The binder covers a surface made largely of loops, with a few helical residues and a single strand residue at its margins. One stretch is acidic, rich in glutamate and aspartate; another is strongly basic, with several arginines close together. Leucine side chains from helices add a small greasy patch, and a tyrosine and some exposed backbone offer further footholds. The target is a bacterial EVE domain-containing protein, and the binder is a 67-residue miniprotein. Every structure and every outcome described here was computed by a predictive model, and none has been tested by experiment.

Target sequence: MPSSAQRARQYWLMKSEPDEASIDDLAREGTLPWTGVRNYQARNFMRDQMRIGDGVLFYHSSCPEPGIAGLAEVCSQPYPDSTQFDPKSDYYDSASKQDNPRWSLVDVSFVRKSTLIPLQALREHDALADMVVLRRGNRLSITPVTPAEWRYITEKLMK

Starting binder sequence: EDIEEAADDLINALQEQGVISEEEMESWPGEDAVEAVMRAIRRSPRIRRRIRRSRRLRRRLRRLRRQ

In silico complex, binder last:
């Protein structure tokens, strides 16, 4: 059987609004829970596909300079997003039950901060032309990244 | 340009906070996302009320309008 080092590493892009949680917040805290995802497809990525050790492009969205701000890593198994049970949270879901929670998340750990790679710059590279985050109409805050895209970004673009 | 991403981000936030369903979000055209979301806001008092109640949604709408 293949060792954990031989399993295909997966890569993800995860959008965060920096006014809520920036790459600097992640660096300070070391790890952060990825709360507030309420899209079933994005939830399914975290619950069903992500593995500890998967690489994460930490993407700043809904801000003056959107783009990739650094690297993180998935560092927990999936577990229930507690904000779904808190009536004071913007992410409260009164239909979700303690014994069958609808929403799961993972924790991510800080790897590095980078010079911002702006969204506009990502669009300029043929090697990234099929990147899911760049697709017209993409509305997912979590999207898969291919190994080739990861290598191009981390080895050729990231400083 | 950033305005297309800002529109998609606002649509995503509307879905994340339960203002629109995931099925409803996916039925919106991938093209002209700015027009689609602004039309929905213009035509729906419920959506406008939900936006007014949420600092995050208001912030995303303001960023879309500034571009």

The starting binder was rich in acidic residues near its beginning and in arginines near its end. The model could not place it on the target with confidence, so its contacts could not be read. Each design below was made from the best design so far and compared with it.

### Design 1: positions 8, 26 and 29

With aspartate 8 to threonine and glutamate 26 to isoleucine in the first two helices, and proline 29 to leucine in the loop after them, predicted affinity for the target worsened. The starting binder stayed the best design so far. Neither version had a reliable pose, so no contact explains the result. Two of the substitutions did remove negative charge from the binder, which may matter against a surface with many arginines.

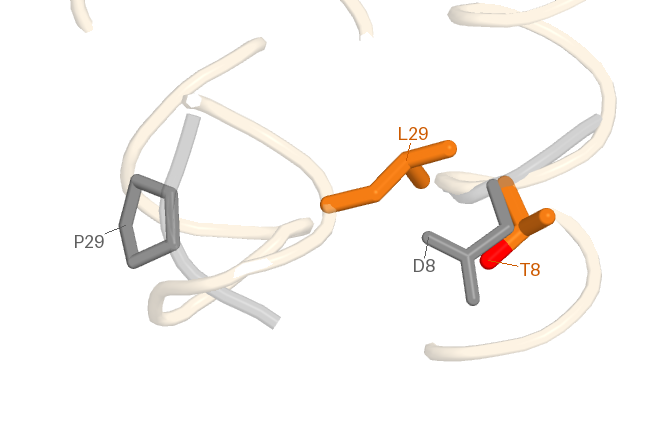
Binder substitutions aspartate 8 to threonine and proline 29 to leucine, with old side chains gray and new ones orange; no target residue, which would be blue, lies close enough to be drawn. Here and below, any dashes link polar atoms that lie close in one sampled model; the discussion ignores those that don't recur across predictions.

### Design 2: positions 12 and 56

The variant with asparagine 12 to aspartate, in helix 1, and arginine 56 to tyrosine, in helix 5, was predicted to bind the target less tightly than the best design so far, and was set aside. Again there was no dependable pose before or after. Tyrosine cannot supply arginine's positive charge, a plausible handicap near acidic loops, but the contacts could not confirm it.

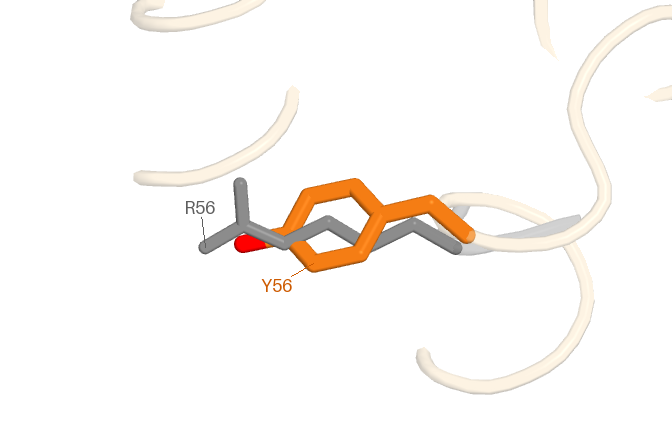
Arginine 56 to tyrosine on the binder, with no target residue close enough to be drawn.

### Design 3: positions 4, 22 and 33

The variant with glutamate 4 to alanine, glutamate 22 to leucine and alanine 33 to leucine, in helices 1, 2 and 3, looked in the predictions like a worse binder than the best design so far, which was kept. All three substitutions made the surface less polar or bulkier and greasier. With no settled pose on either side of the comparison, the cause stayed open.

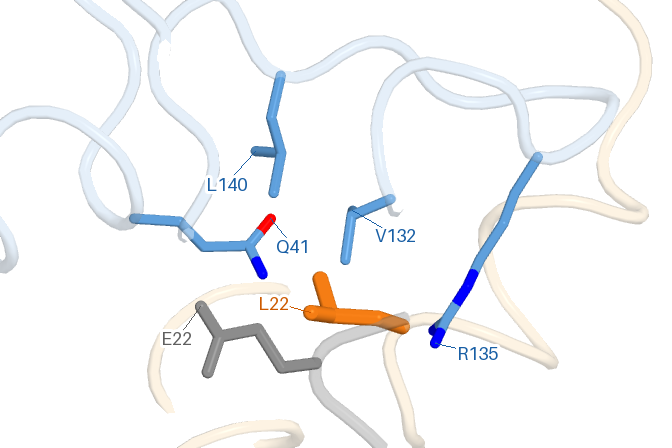
Glutamate 22 to leucine on the binder, near target residues Gln41, Val132, Arg135 and Leu140.

### Design 4: positions 2, 16 and 63

The form with aspartate 2 to glutamate, glutamate 16 to glutamine and arginine 63 to lysine was predicted to grip the target less tightly, so the starting binder remained the best design so far. These were conservative substitutions: two kept their charge, and glutamine 16 kept its size while losing its charge. No trusted contacts were available to show which one mattered.

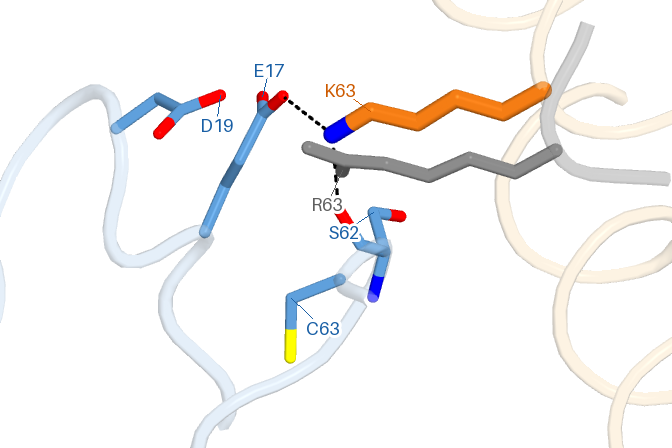
Arginine 63 to lysine on the binder, near target residues Glu17, Asp19, Ser62 and Cys63.

### Design 5: positions 17 and 22

Relative to the best design so far, glutamine 17 to methionine, at the end of helix 1, and glutamate 22 to glutamine, in helix 2, made the predicted interaction with the target far stronger. Both were carried forward. The complex now had a confident pose. In it, the binder's Met17 packed against the target's Asp90, while Gln22 lay against Asn39 and Tyr40 and its side chain hydrogen-bonded to the backbone of Tyr40. A neutral amide probably suits that polar spot, though the two substitutions were not separated.

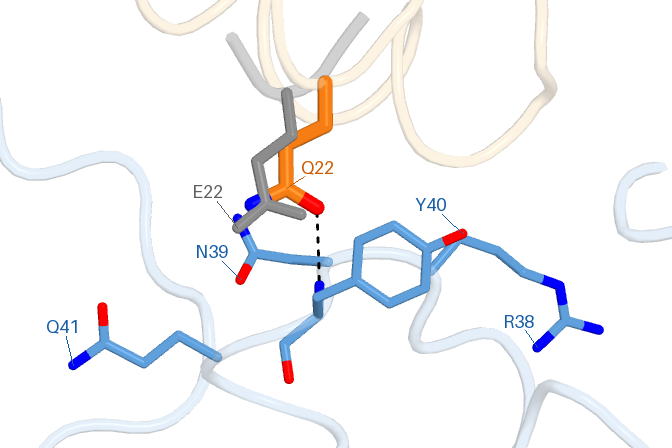
Glutamate 22 to glutamine on the binder, near target residues Arg38, Asn39, Tyr40 and Gln41.

### Design 6: positions 15, 16 and 54

With glutamine 15 to phenylalanine, glutamate 16 to aspartate and serine 54 to glutamate, predicted affinity for the target worsened greatly, and none was kept. In the best design so far, Gln15 hydrogen-bonded to the backbone of the target's Arg38, Glu16 packed on Arg38 and Tyr91, and Ser54 only grazed Asp90. The confident pose vanished. One likely factor is that phenylalanine's side chain cannot form glutamine's hydrogen bond.

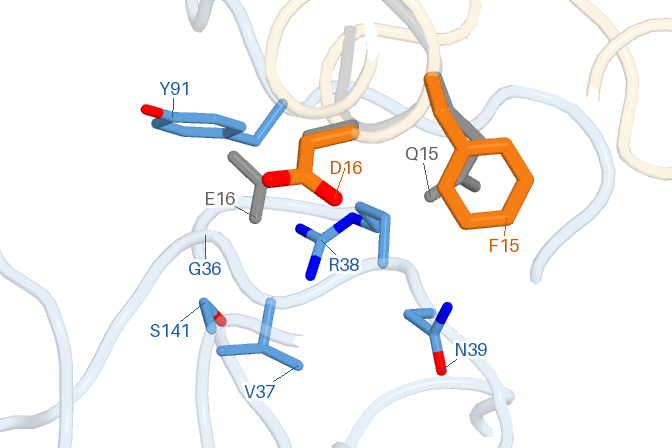
Glutamine 15 to phenylalanine and glutamate 16 to aspartate on the binder, near target residues Gly36, Val37, Arg38, Asn39, Tyr91 and Ser141.

### Design 7: positions 5 and 11

The variant with glutamate 5 to tyrosine and isoleucine 11 to glutamate, both in helix 1, was predicted to bind the target far less tightly than the best design so far, which was retained. Glu5 had hydrogen-bonded to the target's Tyr59 and packed on Leu119; Ile11 had rested on Arg139. No reliable pose survived. A glutamate at 11 might have been expected to pair with Arg139, so charge alone does not explain the loss.

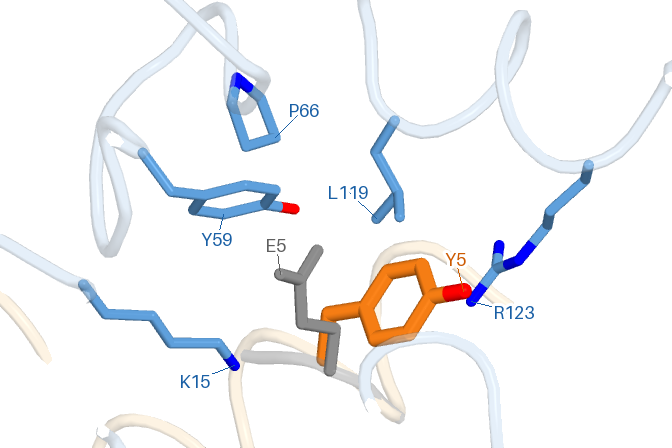
Glutamate 5 to tyrosine on the binder, near target residues Lys15, Tyr59, Pro66, Leu119 and Arg123.

### Design 8: positions 11, 22 and 30

The variant with isoleucine 11 to tryptophan, glutamine 22 to threonine and glycine 30 to glutamate looked, by prediction, like a much worse binder than the best design so far, and was dropped. Ile11 had packed on Arg139, Gln22 had held Asn39 and the backbone of Tyr40, and the loop residue Gly30 had skimmed Arg136, Gly137 and Arg139. All of this was lost with the pose. Threonine is shorter than glutamine and may not have reached the same partners.

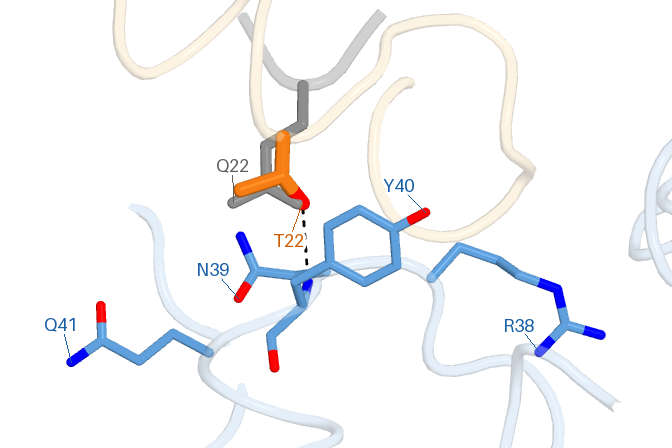
Glutamine 22 to threonine on the binder, near target residues Arg38, Asn39, Tyr40 and Gln41.

### Design 9: positions 12 and 16

The form with asparagine 12 to phenylalanine and glutamate 16 to aspartate was predicted to grip the target far less tightly, leaving the best design so far unchanged. Asn12 had made only light contact with Arg139 and Ser141, whereas Glu16 had packed on Arg38 and Tyr91. Neither contact could be read afterwards. Aspartate keeps the charge of glutamate but is shorter, which may have weakened the packing at 16; the bulk of Phe12 could equally have contributed.

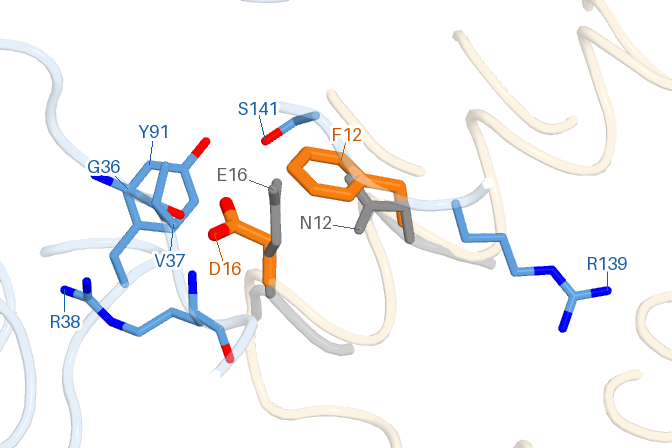
Asparagine 12 to phenylalanine and glutamate 16 to aspartate on the binder, near target residues Gly36, Val37, Arg38, Tyr91, Arg139 and Ser141.

### Design 10: positions 5 and 15

Relative to the best design so far, glutamate 5 to tyrosine and glutamine 15 to phenylalanine made the predicted interaction with the target far weaker, and neither was adopted. Both had appeared before in other company. Here they put at risk Glu5's contacts with Tyr59 and Leu119 and Gln15's hydrogen bond to the backbone of Arg38, and the pose was lost. Two polar side chains gave way to bulky aromatic ones, probably a poor exchange where hydrogen bonds had been in place.

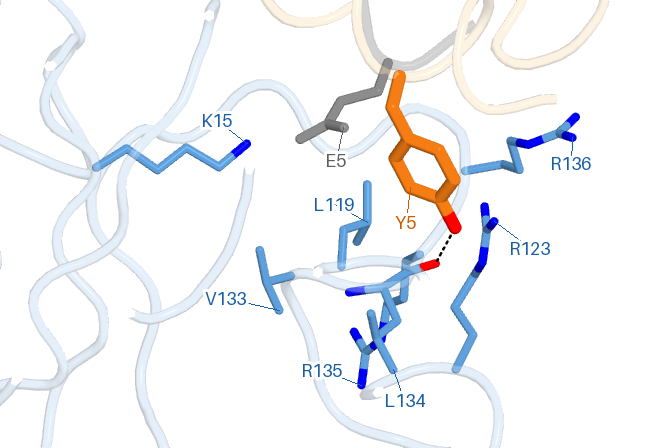
Glutamate 5 to tyrosine on the binder, near target residues Lys15, Leu119, Arg123, Val133, Leu134, Arg135 and Arg136.

### Design 11: positions 2, 16 and 22

With aspartate 2 to leucine, glutamate 16 to tyrosine and glutamine 22 to tyrosine, predicted affinity for the target worsened greatly, and the best design so far stood. Asp2, in the loop before helix 1, had formed a salt bridge with the target's Arg123. Glu16 had packed on Arg38 and Tyr91, and Gln22 had held Asn39 and Tyr40. The pose did not survive. Uncharged leucine cannot form a salt bridge, which may be part of the cost.

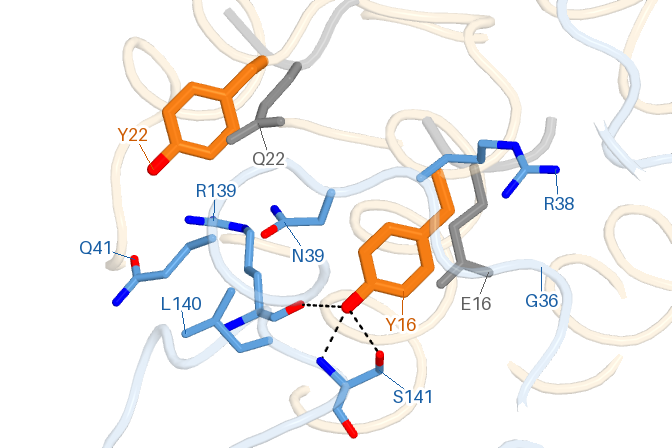
Glutamate 16 to tyrosine and glutamine 22 to tyrosine on the binder, near target residues Gly36, Arg38, Asn39, Gln41, Arg139, Leu140 and Ser141.

### Design 12: positions 1, 5 and 37

The variant with glutamate 1 to leucine, glutamate 5 to isoleucine and valine 37 to leucine was predicted to bind the target far more tightly than the best design so far. All three substitutions were carried forward. Ile5 gave up the hydrogen bond to Tyr59 but packed on both Leu119 and Leu134, a natural match of greasy with greasy. Positions 1 and 37 had no steady target contact before or after, so their share is unclear. Elsewhere the binder's Glu4 now packed on Arg136, Asp8 hydrogen-bonded to the backbone of Gly137, and Asn12 packed on Arg139. In exchange, Asp9 lost its hydrogen bonds to Ser62, and Gln22 its packing on Tyr40.

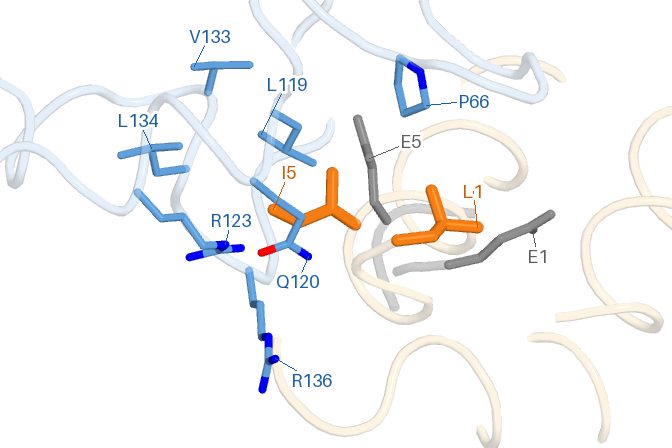
Glutamate 1 to leucine and glutamate 5 to isoleucine on the binder, near target residues Pro66, Leu119, Gln120, Arg123, Val133, Leu134 and Arg136.

### Design 13: positions 22, 25 and 29

The variant with glutamine 22 to alanine, methionine 25 to phenylalanine and proline 29 to leucine looked, by prediction, like a much worse binder than the best design so far, and was not kept. Gln22 had packed on Asn39 and hydrogen-bonded to the backbone of Tyr40. Met25 had packed on Arg139, and the backbones of both Met25 and Pro29 had hydrogen-bonded to that arginine. The pose disappeared. Alanine's small side chain cannot make glutamine's hydrogen bond, a probable contributor.

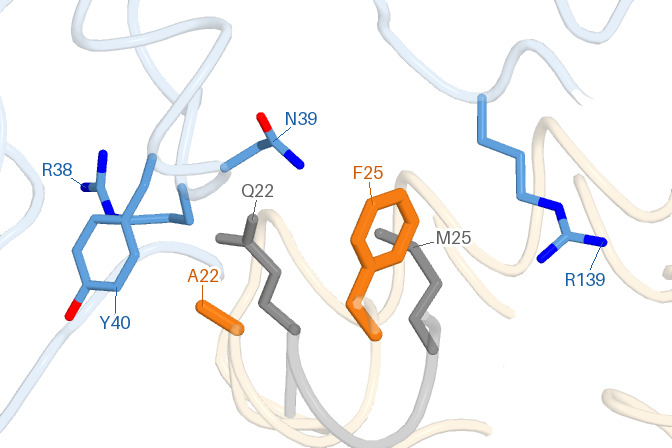
Glutamine 22 to alanine and methionine 25 to phenylalanine on the binder, near target residues Arg38, Asn39, Tyr40 and Arg139.

### Design 14: positions 22 and 59

The form with glutamine 22 to aspartate and arginine 59 to asparagine was predicted to grip the target far less tightly, so the best design so far was unchanged. Arg59, in helix 5, had formed a salt bridge with the target's Asp19, and Gln22 had kept its hold on Asn39 and Tyr40. No trustworthy pose remained. Asparagine carries no charge and cannot replace the salt bridge, though the shorter, acidic Asp22 may also have hurt.

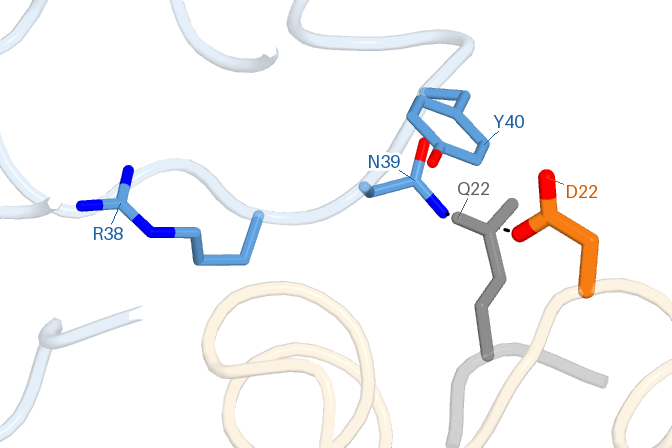
Glutamine 22 to aspartate on the binder, near target residues Arg38, Asn39 and Tyr40.

### Design 15: positions 1, 11 and 26

Relative to the best design so far, leucine 1 to glutamate, isoleucine 11 to tyrosine and glutamate 26 to serine made the predicted interaction with the target far weaker, and all three were discarded. The first restored the starting residue. Only Ile11, packed on Arg139, had a steady target contact to lose; positions 1 and 26 had none. The contacts therefore do not fully explain why the pose was lost.

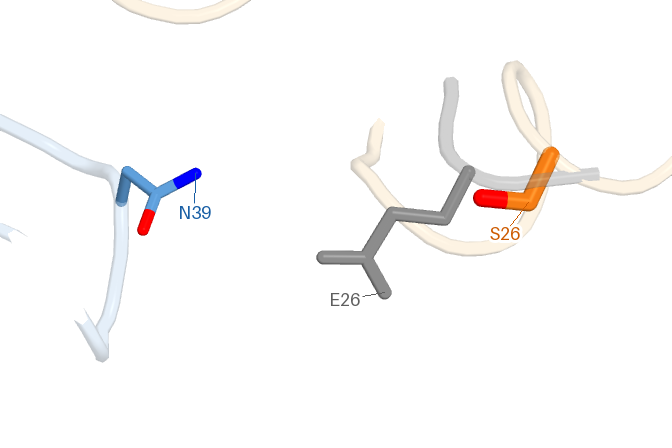
Glutamate 26 to serine on the binder, near target residue Asn39.

### Design 16: positions 13, 29 and 60

With alanine 13 to arginine, proline 29 to methionine and arginine 60 to lysine, predicted affinity for the target worsened, and the best design so far was kept. The pose held, so the exchange could be read. Arg13 gained salt bridges with Glu17 and Glu20 and a hydrogen bond to Tyr91. Against that, the backbone hydrogen bonds from positions 28 and 29 to Arg139 disappeared, as did the one between the backbones of Gly30 and the target's Gly137. Lys60 kept its salt bridge with Glu17 but lost those to Asp19 and the backbone of Ser62. Lysine, with its single charged amine, probably serves several partners less well than arginine.

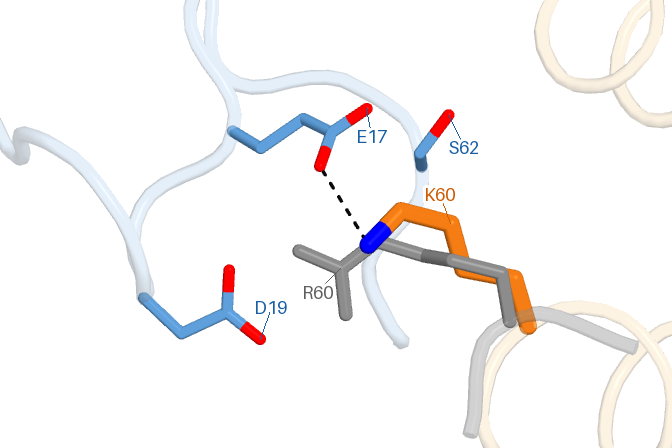
Arginine 60 to lysine on the binder, near target residues Glu17, Asp19 and Ser62.

### Design 17: positions 15, 22 and 33

The variant with glutamine 15 to arginine, glutamine 22 to glutamate and alanine 33 to glutamate was predicted to bind the target far less tightly than the best design so far, and was rejected. Gln15 had hydrogen-bonded to the backbone of Arg38, Gln22 had held Asn39 and Tyr40, and Ala33 had only brushed Arg139. The pose was lost. Arg15 would bring positive charge towards the target's Arg38, a possible source of repulsion.

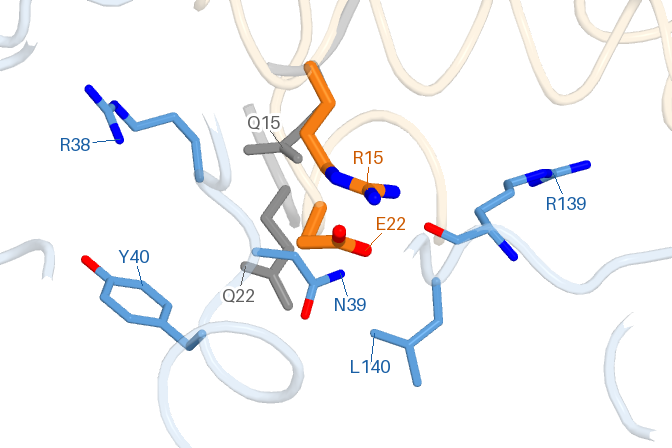
Glutamine 15 to arginine and glutamine 22 to glutamate on the binder, near target residues Arg38, Asn39, Tyr40, Arg139 and Leu140.

### Design 18: positions 15 and 25

The variant with glutamine 15 to serine and methionine 25 to tryptophan looked, in the predictions, like a much worse binder than the best design so far, which was retained. The pose persisted. Trp25 kept its backbone hydrogen bond to Arg139 and packed on Asn39 as well, but Ser15 merely grazed Arg38, probably because serine is too short to replace glutamine. Contacts from Glu4 to Arg136 and from Asp8 to the backbone of Gly137 also went, while Gln22 shifted its packing from Asn39 to Tyr40.

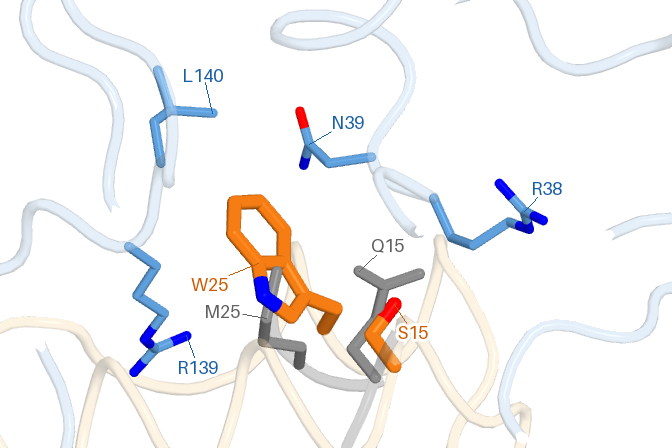
Glutamine 15 to serine and methionine 25 to tryptophan on the binder, near target residues Arg38, Asn39, Arg139 and Leu140.

### Design 19: positions 1, 5 and 60

The form with leucine 1 to arginine, isoleucine 5 to tyrosine and arginine 60 to glutamate was predicted to grip the target far less tightly, and none of the three was carried forward. Tyr5 actually touched more of the target than Ile5, adding Arg123 and Arg136 to the two leucines and a hydrogen bond to the backbone of Leu134. Arg1 came only lightly near Arg123. Glu60 lost the salt bridges to Glu17 and Asp19, keeping packing on Ser62 and gaining a hydrogen bond to the backbone of Cys63. Placing a negative charge beside acidic residues is the likeliest fault.

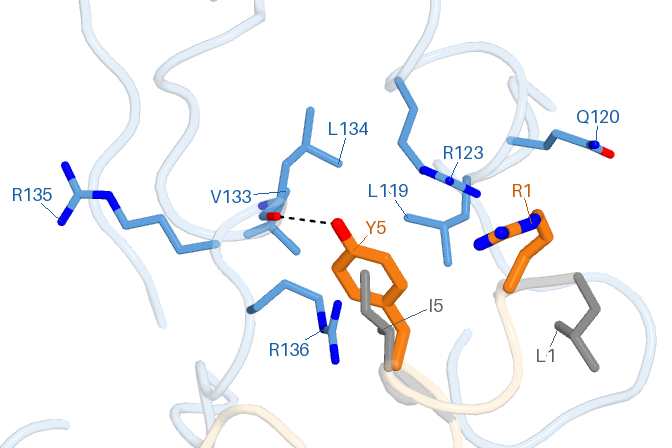
Leucine 1 to arginine and isoleucine 5 to tyrosine on the binder, near target residues Leu119, Gln120, Arg123, Val133, Leu134, Arg135 and Arg136.

### The best design and what the target wants

The best design overall was the one from Design 12, carrying Leu1, Ile5, Met17, Gln22 and Leu37. It was predicted to bind far more tightly than the starting binder.

Final binder sequence: LDIEIAADDLINALQEMGVISQEEMESWPGEDAVEALMRAIRRSPRIRRRIRRSRRLRRRLRRLRRQ

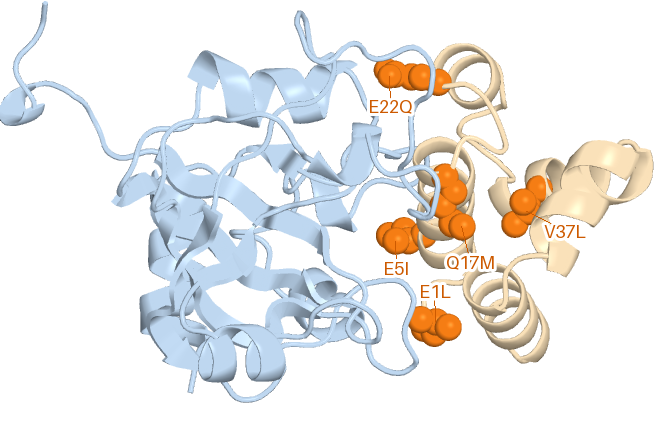
The whole final complex, with the target pale blue, the binder pale orange and the side chains that differ from the start shown as orange spheres.

The predictions favor a binder that answers each part of this surface in kind. Facing the acidic residues Glu17, Asp19 and Glu20, they favor arginines at positions 56, 59 and 60 of helix 5. Lysine at 60 came with a plain loss and glutamate with a large one, though always beside other substitutions. Arg63 adds a hydrogen bond to the backbone of Ser62.

Facing the basic residues, acidic side chains suit the start of the binder: Asp2 pairs with Arg123, Asp8 with Arg139 and Asp9 with Lys15, while Glu4 packs on Arg136. Ile11 also rests on Arg139, and glutamate, tryptophan and tyrosine there all accompanied large losses.

Position 5 favors a compact greasy residue against Leu119 and Leu134. Tyrosine fared badly there in every combination, even when it made more contacts, so contact alone is a poor guide.

Glutamine is the best-supported choice at 15 and 22, where its side chain reaches the backbones of Arg38 and Tyr40. Every replacement tried at either position came with a worse prediction, whether smaller, greasier, aromatic or charged. Glu16, packed on Arg38 and Tyr91, is also best left alone. Around positions 25 to 30, where the binder's own backbone holds Arg139 and Gly137, the predictions favor keeping the native loop.

What to avoid, then, is acid facing the acidic loop, aromatic bulk along helix 1, and short or charged stand-ins for the two glutamines. Since nearly all substitutions were tested in groups, these are preferences to test singly, not settled rules.